# Side-chain swaps in a nanobody against S-adenosylmethionine decarboxylase

A glutamate sits one residue from the end of the target chain, and both CDR1 and CDR3 of the starting nanobody reach toward it. The target is S-adenosylmethionine decarboxylase from Flavobacteriaceae. All structures here are computed, and every outcome comes from comparing predicted interfaces, not from measurement.

Target sequence: MPDKIISKTIEAKIYSFNIWIEETEAVNLKTIFEGLLKKSAFNILKFSDYHFPIKGYTCFWLLAESHLAIHTFPDDKKSYVELSSCNKEKLDVFVNTLKNIEF

Starting nanobody: QVQLQESGGGLVQAGGSLRLSCAAAGRTSSKPFFGWFRQAPGKEREFVGTMNIKLGEPYYADSVKGRFIISRDNAKNTVYLQMNSLKPEDTAVYYCAAYSLLSSSGSSSRYWGQGTQVTVSS

A model of the two together, with the target as the first chain:
């Protein structure tokens, strides 16, 4: 049994959106998804990326509200997109904007 | 389905200009992005730029930013790539693609044109 049964949990809420997509080209991904962040009024604090020596690309936007990350898997012709945010409204705008540009 | 046909390729001297066209037919409203990619001999296909045709928003690779301009003529259902200040490094087969980011792998509906050759002589 655990030695510590209970204490007050600090309520922090993180909302997330995750999707697999078919684009793996790094410049296309950075360009479009940074555009979506700006349209959703996320406050971008820093951008970092890395091209792995064998293959694959990872990029990350540090946001005031949390982060957006993209991981490419070129052999599988797909990429994983992960957005977290403590601001549900901005996340919802991001998801709706992505849907609107796709329909 | 979407059918794409590129045109406007050719031979041009460095510093010159060339305008490519991508004429689209079929259900073009089903794809939000019309983009340009290029492939030089012995190299992988690389992104040049794309346009979200619903919003009219163009996006460019850093290597072409400020030199290339993507535009659209809605009446002709055609997307253009205006290439200025051309360099020998721009020599490639240029492809137009109609696509979406949300398409599933394995059943992709990304559509490609046949390509048009651009050759930039020094």
């Amino acid at each position: 049994m655990p030695d510590k049964i209970i204490s007050k949990t600090i309520e922090a809420k993180i909302y997330s959106f995750n999707i697999w997509i078919e684009e793996t080209e790094a410049v296309n991904l950075k360009t479009i998804f940074e555009g979506l962040l700006k349209k959703s009024a996320f406050n971008i604090l820093k951008f970092s990326d890395y091209h792995f020596p064998i293959k694959g690309y990872t990029c990350f936007w540090l946001l005031a509200e949390s982060h957006l990350a993209i991981h490419t898997f070129p052999d599988d012709k797909k990429s994983y997109v992960e957005l977290s945010s403590c601001n549900k409204e901005k996340l919802d705008v991001f998801v709706n904007t992505l849907k609107n540009i796709e329909f | 389905q979407v059918q794409l046909q590129e045109s406007g390729g050719g031979l041009v001297q460095a510093g010159g200009s060339l305008r490519l066209s991508c004429a689209a037919a079929g259900r073009t409203s089903s794809k939000p992005f019309f983009g340009w990619f290029r492939q030089a001999p012995g190299k992988e296909r690389e992104f040049v730029g794309t346009m979200n045709i619903k919003l009219g928003e163009p996006y460019y690779a850093d290597s072409v930013k400020g030199r290339f301009i993507i535009s659209r003529d809605n009446a002709k259902n055609t997307v253009y790539l205006q290439m200025n200040s051309l360099k020998p490094e721009d020599t490639a087969v240029y492809y137009c693609a109609a696509y979406s980011l949300l398409s599933s792998s394995g059943s992709s509906s990304r559509y490609w044109g046949q390509g048009t050759q651009v050759t930039v002589s020094s």

Numbering is sequential along each chain, with no antibody scheme applied. That glutamate is target Glu102. The site also includes an acidic loop (Glu22, Glu23) and helical hydrophobic surface (Ile32, Ile101). Each step makes its swaps in the running best, initially the starting nanobody.

## Step 1: Ser104Lys

Problem. Characterise the predicted effect of Ser104Lys on binding.

Solution. Favourable: predicted binding improves. In CDR3, Ser104 makes a backbone hydrogen bond to target Glu22, whereas lysine finds no lasting partner. The benefit may be indirect, since binder Ser109 now bonds to Glu22 and the backbone of binder Phe47 to target Glu25. The swap is kept.

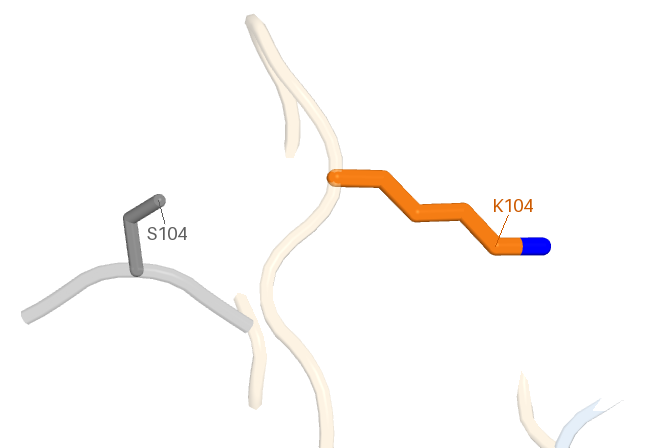
Ser104Lys, with the old binder laid onto the new pose, the old side chain gray and the new orange; target residues, blue in close-ups, are too distant to appear. Here and below, any dashes link polar atoms that lie close in one sampled model; a bond that most other predictions lack is treated as absent in the text.

## Step 2: Lys54Val, Ser109Asn and Arg110Glu

Problem. Is the computed effect of Lys54Val, Ser109Asn and Arg110Glu on affinity positive, negative, or null?

Solution. Strongly negative, and no reliable pose emerges. Previously, binder Lys54 rests on target Phe103, binder Ser109 bonds to target Glu22, and binder Arg110 forms a salt bridge with target Glu23. A glutamate facing that acidic loop could be repelled, but the swaps cannot be judged separately. All are dropped.

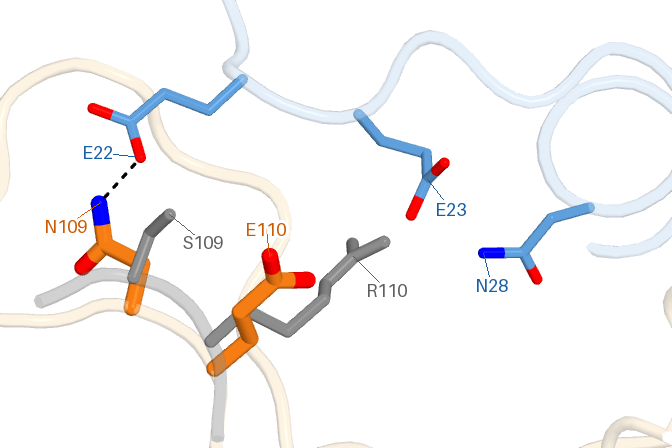
Ser109Asn and Arg110Glu with target Glu22, Glu23 and Asn28.

## Step 3: Pro32Ala

Problem. Is the Pro32Ala variant expected to hold onto the target as well as before?

Solution. Yes, and far better. Both proline and alanine at this CDR1 position lie against target Glu102. Elsewhere, binder Lys54 gains target Asn100 and binder Tyr59 gains target Thr31, although a salt bridge to target Lys30 is lost. Removing the rigid ring may let the loops settle more comfortably. Ala32 joins the running best.

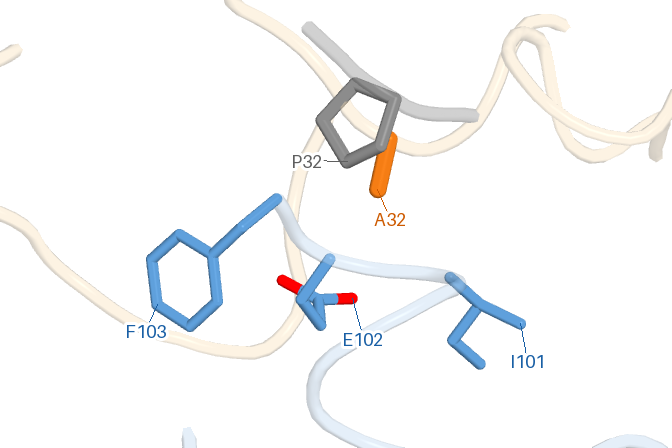
Pro32Ala with target Ile101, Glu102 and Phe103.

## Step 4: Ser103Arg

Problem. Characterise the modelled effect of Ser103Arg on binding.

Solution. Neutral: modelled binding is essentially unaltered. This CDR3 position stays against target Glu22, exchanging a hydrogen bond for a salt bridge. The charges match, but the cost of shedding water may cancel the attraction. Serine stays for now.

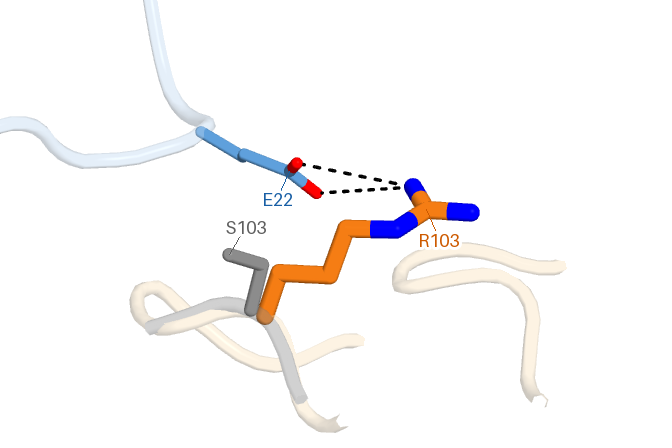
Ser103Arg beside target Glu22.

## Step 5: Arg110Tyr

Problem. Is the effect of Arg110Tyr on predicted affinity positive, negative, or null?

Solution. Negative, by a wide margin. Arg110 in CDR3 pairs its charge with target Glu23 and hydrogen bonds to the backbone of target Glu22. Tyrosine touches and bonds to Glu23 but supplies neither the charge nor the backbone link, which probably explains the loss. Arginine stays.

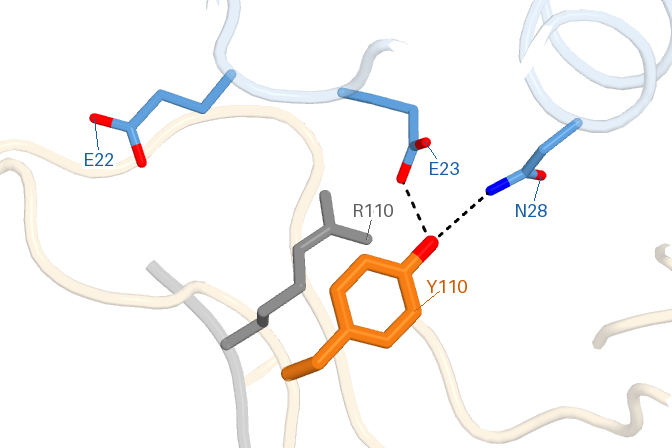
Arg110Tyr with target Glu22, Glu23 and Asn28.

## Step 6: Arg110His

Problem. Does the modelled Arg110His variant hold on as well as the running best?

Solution. No, it is predicted to hold on less well. Like tyrosine, histidine contacts and bonds to target Glu23 while giving up the salt bridge and the bond to the target backbone. Being mostly uncharged, it seems a poor substitute for arginine, though the contacts do not explain why it costs less than tyrosine. It is discarded.

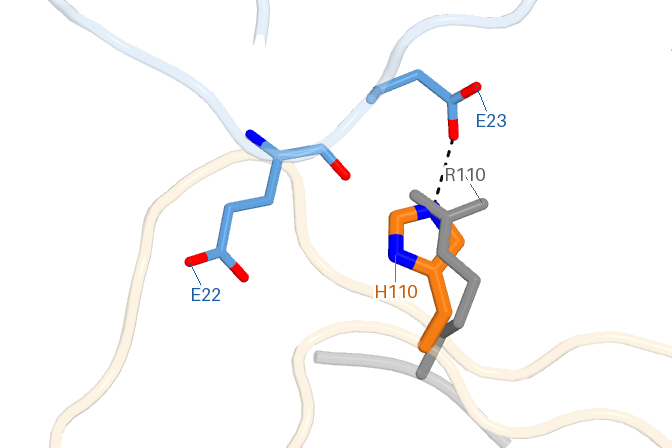
Arg110His with target Glu22 and Glu23.

## Step 7: Leu101Val

Problem. Characterise the computed effect of Leu101Val on binding.

Solution. Unfavourable: computed binding suffers greatly. Leu101 in CDR3 nestles against target Glu23, Phe33 and Glu102, with backbone bonds to target Glu22 and Glu102. Valine keeps those bonds and meets target Ile21, but no longer presses on Glu102, and binder Lys54 loses target Asn100. A shorter side chain, branched near the backbone, may seat the loop differently. Leucine stays.

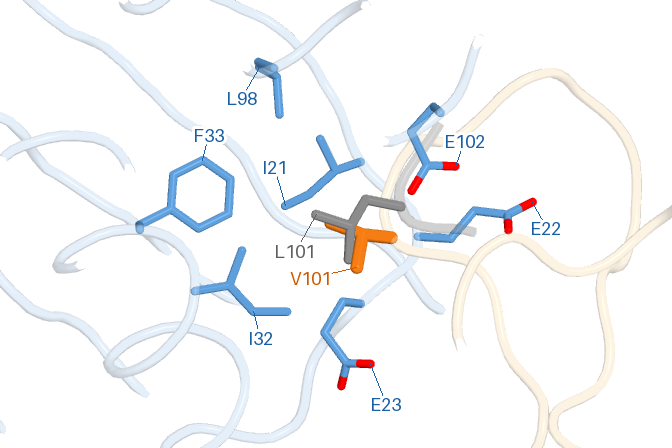
Leu101Val with target Ile21, Glu23, Phe33 and Glu102 among its neighbours.

## Step 8: Leu102Asn

Problem. Is the expected effect of Leu102Asn on affinity positive, negative, or null?

Solution. Sharply negative. Leu102 in CDR3 lies against target Ile19, Glu102 and Phe103. Asparagine retains the backbone bond to Glu102 but otherwise touches only target Ile21. Its polar amide probably suits this largely oily patch poorly. The swap is dropped.

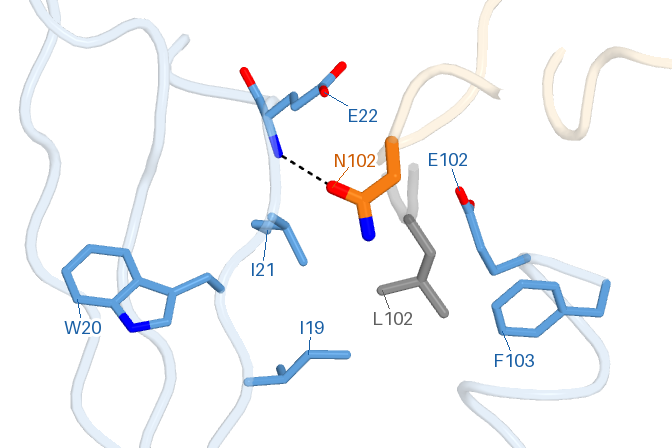
Leu102Asn with target residues including Ile19, Ile21, Glu102 and Phe103.

## Step 9: Leu102Ile, Ser103Arg and Ser108Pro

Problem. With Leu102Ile, Ser103Arg and Ser108Pro, is the nanobody predicted to hold on as well as before?

Solution. Yes, and even better. Binder Ile102 preserves leucine's contacts and hydrophobic character, while binder Arg103 forms a salt bridge with target Glu22. Position 108 has no regular partner before or after, though proline might stiffen CDR3. Ser103Arg alone is neutral in step 4, and no single swap can be credited here. All three enter the running best.

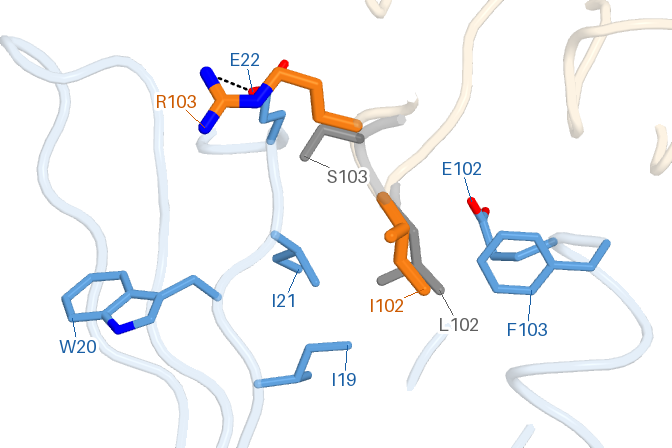
Leu102Ile and Ser103Arg with target residues including Ile19, Glu22, Glu102 and Phe103.

## Step 10: Arg110Tyr

Problem. Characterise the predicted effect of Arg110Tyr on binding in this updated design.

Solution. Unfavourable: predicted binding suffers. Tyrosine again bonds to target Glu23 without replacing the salt bridge or the link to the backbone of target Glu22. Hydrogen bonds to target Asn100 and Lys39 also disappear. The added charge of binder Arg103 apparently does not make Arg110 dispensable, so the running best stands.

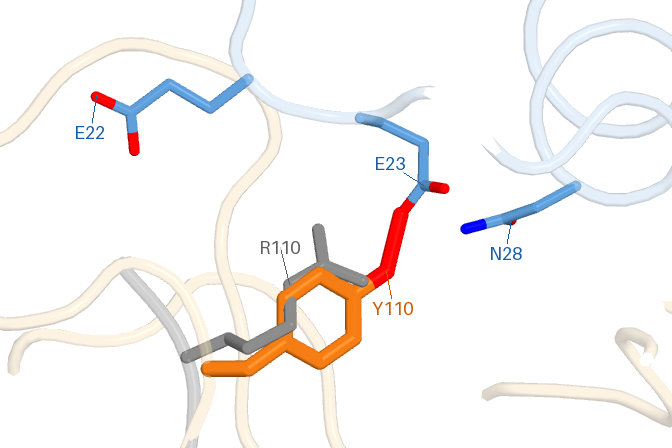
Arg110Tyr beside target Glu22, Glu23 and Asn28.

## Step 11: Glu57Asp, Tyr59Ser and Arg110Lys

Problem. Is the modelled effect of Glu57Asp, Tyr59Ser and Arg110Lys on affinity positive, negative, or null?

Solution. Heavily negative. In CDR2, Glu57 and Tyr59 both bond to target Lys39, and neither shorter replacement does: aspartate grazes target Thr31, and serine bonds to target Asn28. Binder Lys110 has no stable hold on the acidic loop. Conserving charge evidently need not conserve a salt bridge, although each swap's share of the loss is unknown. None is kept.

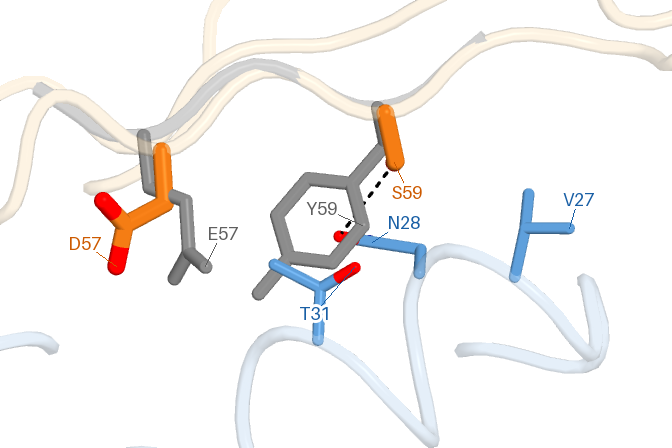
Tyr59Ser and Glu57Asp with target Val27, Asn28 and Thr31, the old binder laid onto the new pose.

## Step 12: Ser29Asp

Problem. Is the Ser29Asp variant expected to hold on as well as the running best?

Solution. Yes, about as well. Neither residue at this CDR1 position keeps in touch with the target, so the new charge probably goes unfelt at the interface. The swap is not carried forward.

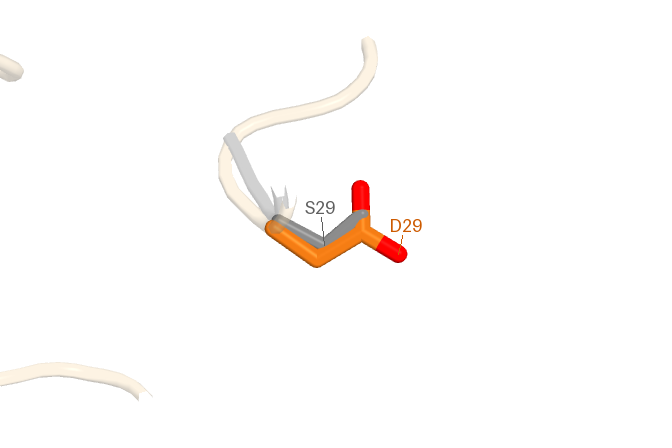
Ser29Asp, with no target residue near enough to draw.

## Step 13: Leu55Ile

Problem. Characterise the computed effect of Leu55Ile on binding.

Solution. Unfavourable: computed binding weakens. Leu55 in CDR2 only brushes target Asn100 and Ile101. Isoleucine also brushes target Lys39, which loses its hydrogen bond with binder Tyr59. Moving the branch point may disturb that neighbouring interaction. Leucine stays.

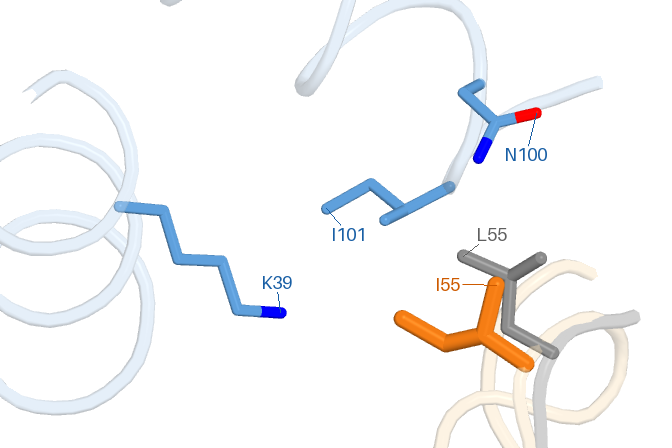
Leu55Ile with target Lys39, Asn100 and Ile101.

## Step 14: Ala32Gly, Leu101Ile and Arg103Phe

Problem. Is the predicted effect of Ala32Gly, Leu101Ile and Arg103Phe on affinity positive, negative, or null?

Solution. Strongly negative. Binder Gly32 trades packing against target Glu102 for a backbone bond to target Ile101. The binder's own Ile101 gains target Ile32 but stops pressing on target Ile21 and Glu102. The new phenylalanine rests on target Phe103, forfeiting arginine's salt bridge with target Glu22. Extra flexibility, altered shape and lost charge could each contribute. All are dropped.

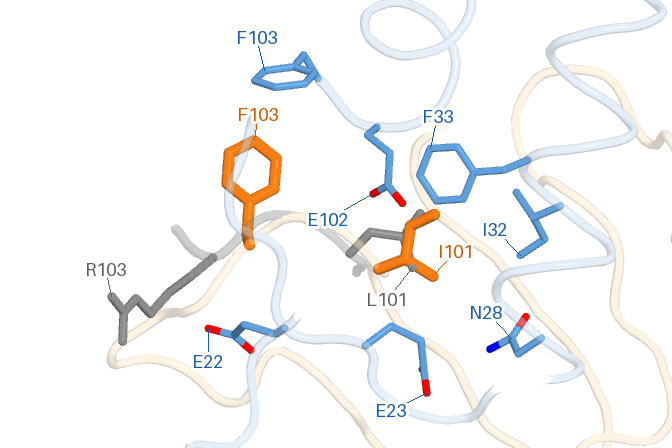
Leu101Ile and Arg103Phe with target residues including Glu22, Ile32, Glu102 and Phe103.

## Step 15: Tyr59Ser

Problem. Does the modelled Tyr59Ser variant still hold on as well as before?

Solution. No, its predicted hold is far weaker. Tyrosine spans target Thr31 and Ile32 and bonds to target Lys39. Serine keeps Thr31 but otherwise meets target Val27 and Asn28, while the binder's framework Phe37 loses target Glu25 and Asn28. The ring's breadth and reach seem to matter. This swap alone suffices for a large loss, though that does not clear its companions in step 11. Tyrosine stays.

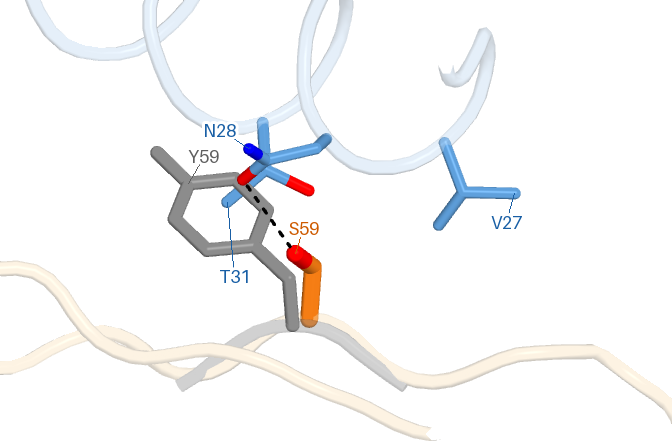
Tyr59Ser with target Val27, Asn28 and Thr31, the old binder laid onto the new pose.

## Step 16: Phe33Asp, Leu101Val and Ser109Ile

Problem. Characterise the expected effect of Phe33Asp, Leu101Val and Ser109Ile on binding.

Solution. Unfavourable: expected binding falls steeply, and the pose is too uncertain to read. Aspartate puts a charge where the binder's CDR1 Phe33 covers target Ile32 and Ile101. Isoleucine lacks the hydroxyl of binder Ser109, which bonds to target Glu22. Leu101Val is already costly alone, so further harm from these two is plausible but unproven. None is kept.

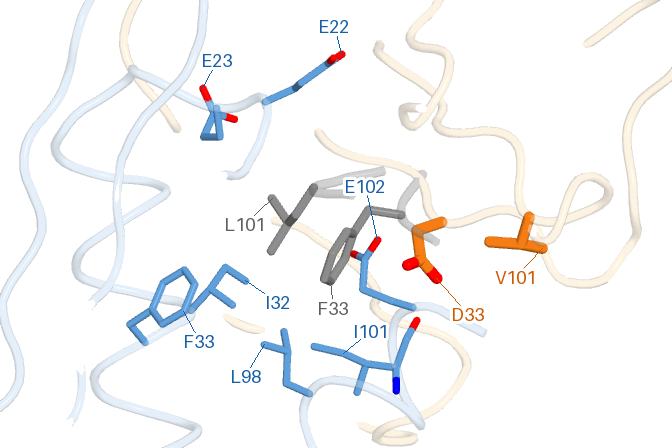
Leu101Val and Phe33Asp near target Ile32, Phe33, Ile101 and Glu102, the variant laid onto the earlier pose.

## Step 17: Ser100Thr

Problem. Is the computed effect of Ser100Thr on affinity positive, negative, or null?

Solution. Negative, and greatly so. Both residues at this CDR3 position merely skim target Glu22 and Glu102, so the local contacts do not explain it. Further away, binder Phe37 loses target Asn28 and binder Tyr59 loses its bond to target Lys39. The extra methyl may nudge the loop and shift the fit. Serine stays.

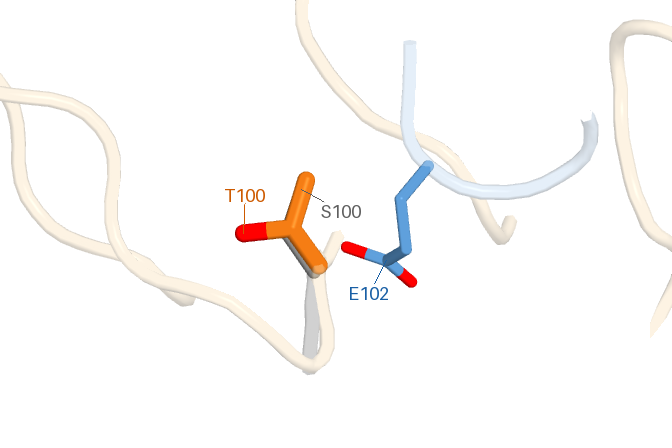
Ser100Thr beside target Glu102.

## Step 18: Asn52Arg, Ser100Asp and Ser109Ile

Problem. With Asn52Arg, Ser100Asp and Ser109Ile, is the nanobody predicted to hold on as well as before?

Solution. No, far less well, and it cannot be placed on the target with confidence. Asn52 in CDR2 touches target Ile101 and bonds to its backbone, where arginine may be too bulky. Binder Asp100 would bring negative charge near target Glu22 and Glu102, and binder Ile109 has no hydroxyl to offer Glu22. Any of these could be responsible, and all are dropped.

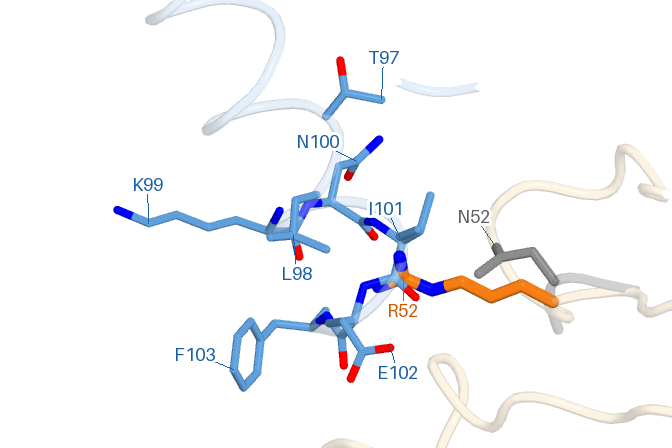
Asn52Arg with target Thr97 through Phe103, the variant laid onto the earlier pose.

## The resulting design

The overall best comes from step 9. It carries Pro32Ala, Leu102Ile, Ser103Arg, Ser104Lys and Ser108Pro, has a confidently modelled interface, and is predicted to bind far better than the starting nanobody.

Its sequence: QVQLQESGGGLVQAGGSLRLSCAAAGRTSSKAFFGWFRQAPGKEREFVGTMNIKLGEPYYADSVKGRFIISRDNAKNTVYLQMNSLKPEDTAVYYCAAYSLIRKSGSPSRYWGQGTQVTVSS

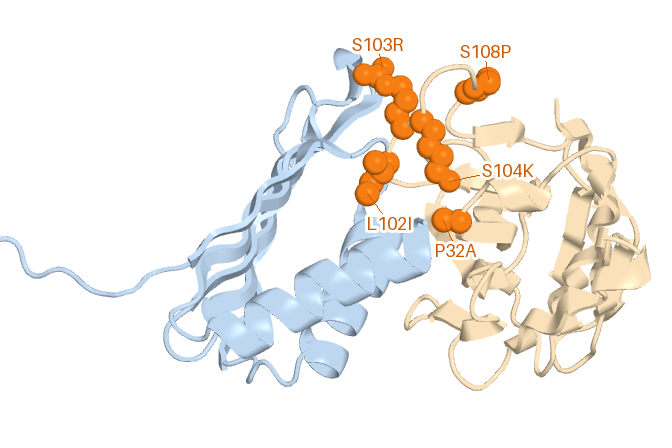
The whole final complex, target pale blue and binder pale orange, with side chains that differ from the start as orange spheres.

## What this target wants from a binder

The predictions favour a CDR3 with a closely fitted hydrophobic centre. Binder position 101 prefers leucine against target Ile21 and Phe33, while position 102 accepts leucine or isoleucine against target Ile19 and Phe103. Both offer backbone bonds to target Glu102. The target's acidic loop, Glu22 and Glu23, is best served by binder Arg110, with Ser109 and Arg103 alongside, although Arg103 shows no gain alone.

Outside CDR3, the favoured binder has alanine at 32 and the long aromatic Tyr59 reaching target Lys39. It also retains Phe33 over the target's isoleucines, Asn52 at the target backbone, Glu57 in a salt bridge, and framework Phe37 and Phe47 against target Asn28, though none of these is tested alone.

The predictions argue against removing the charge at binder position 110, putting a polar amide at 102, or shrinking 59. They also discourage seemingly mild swaps to β-branched residues at 55, 100 and 101, even though such branching is accommodated at 102.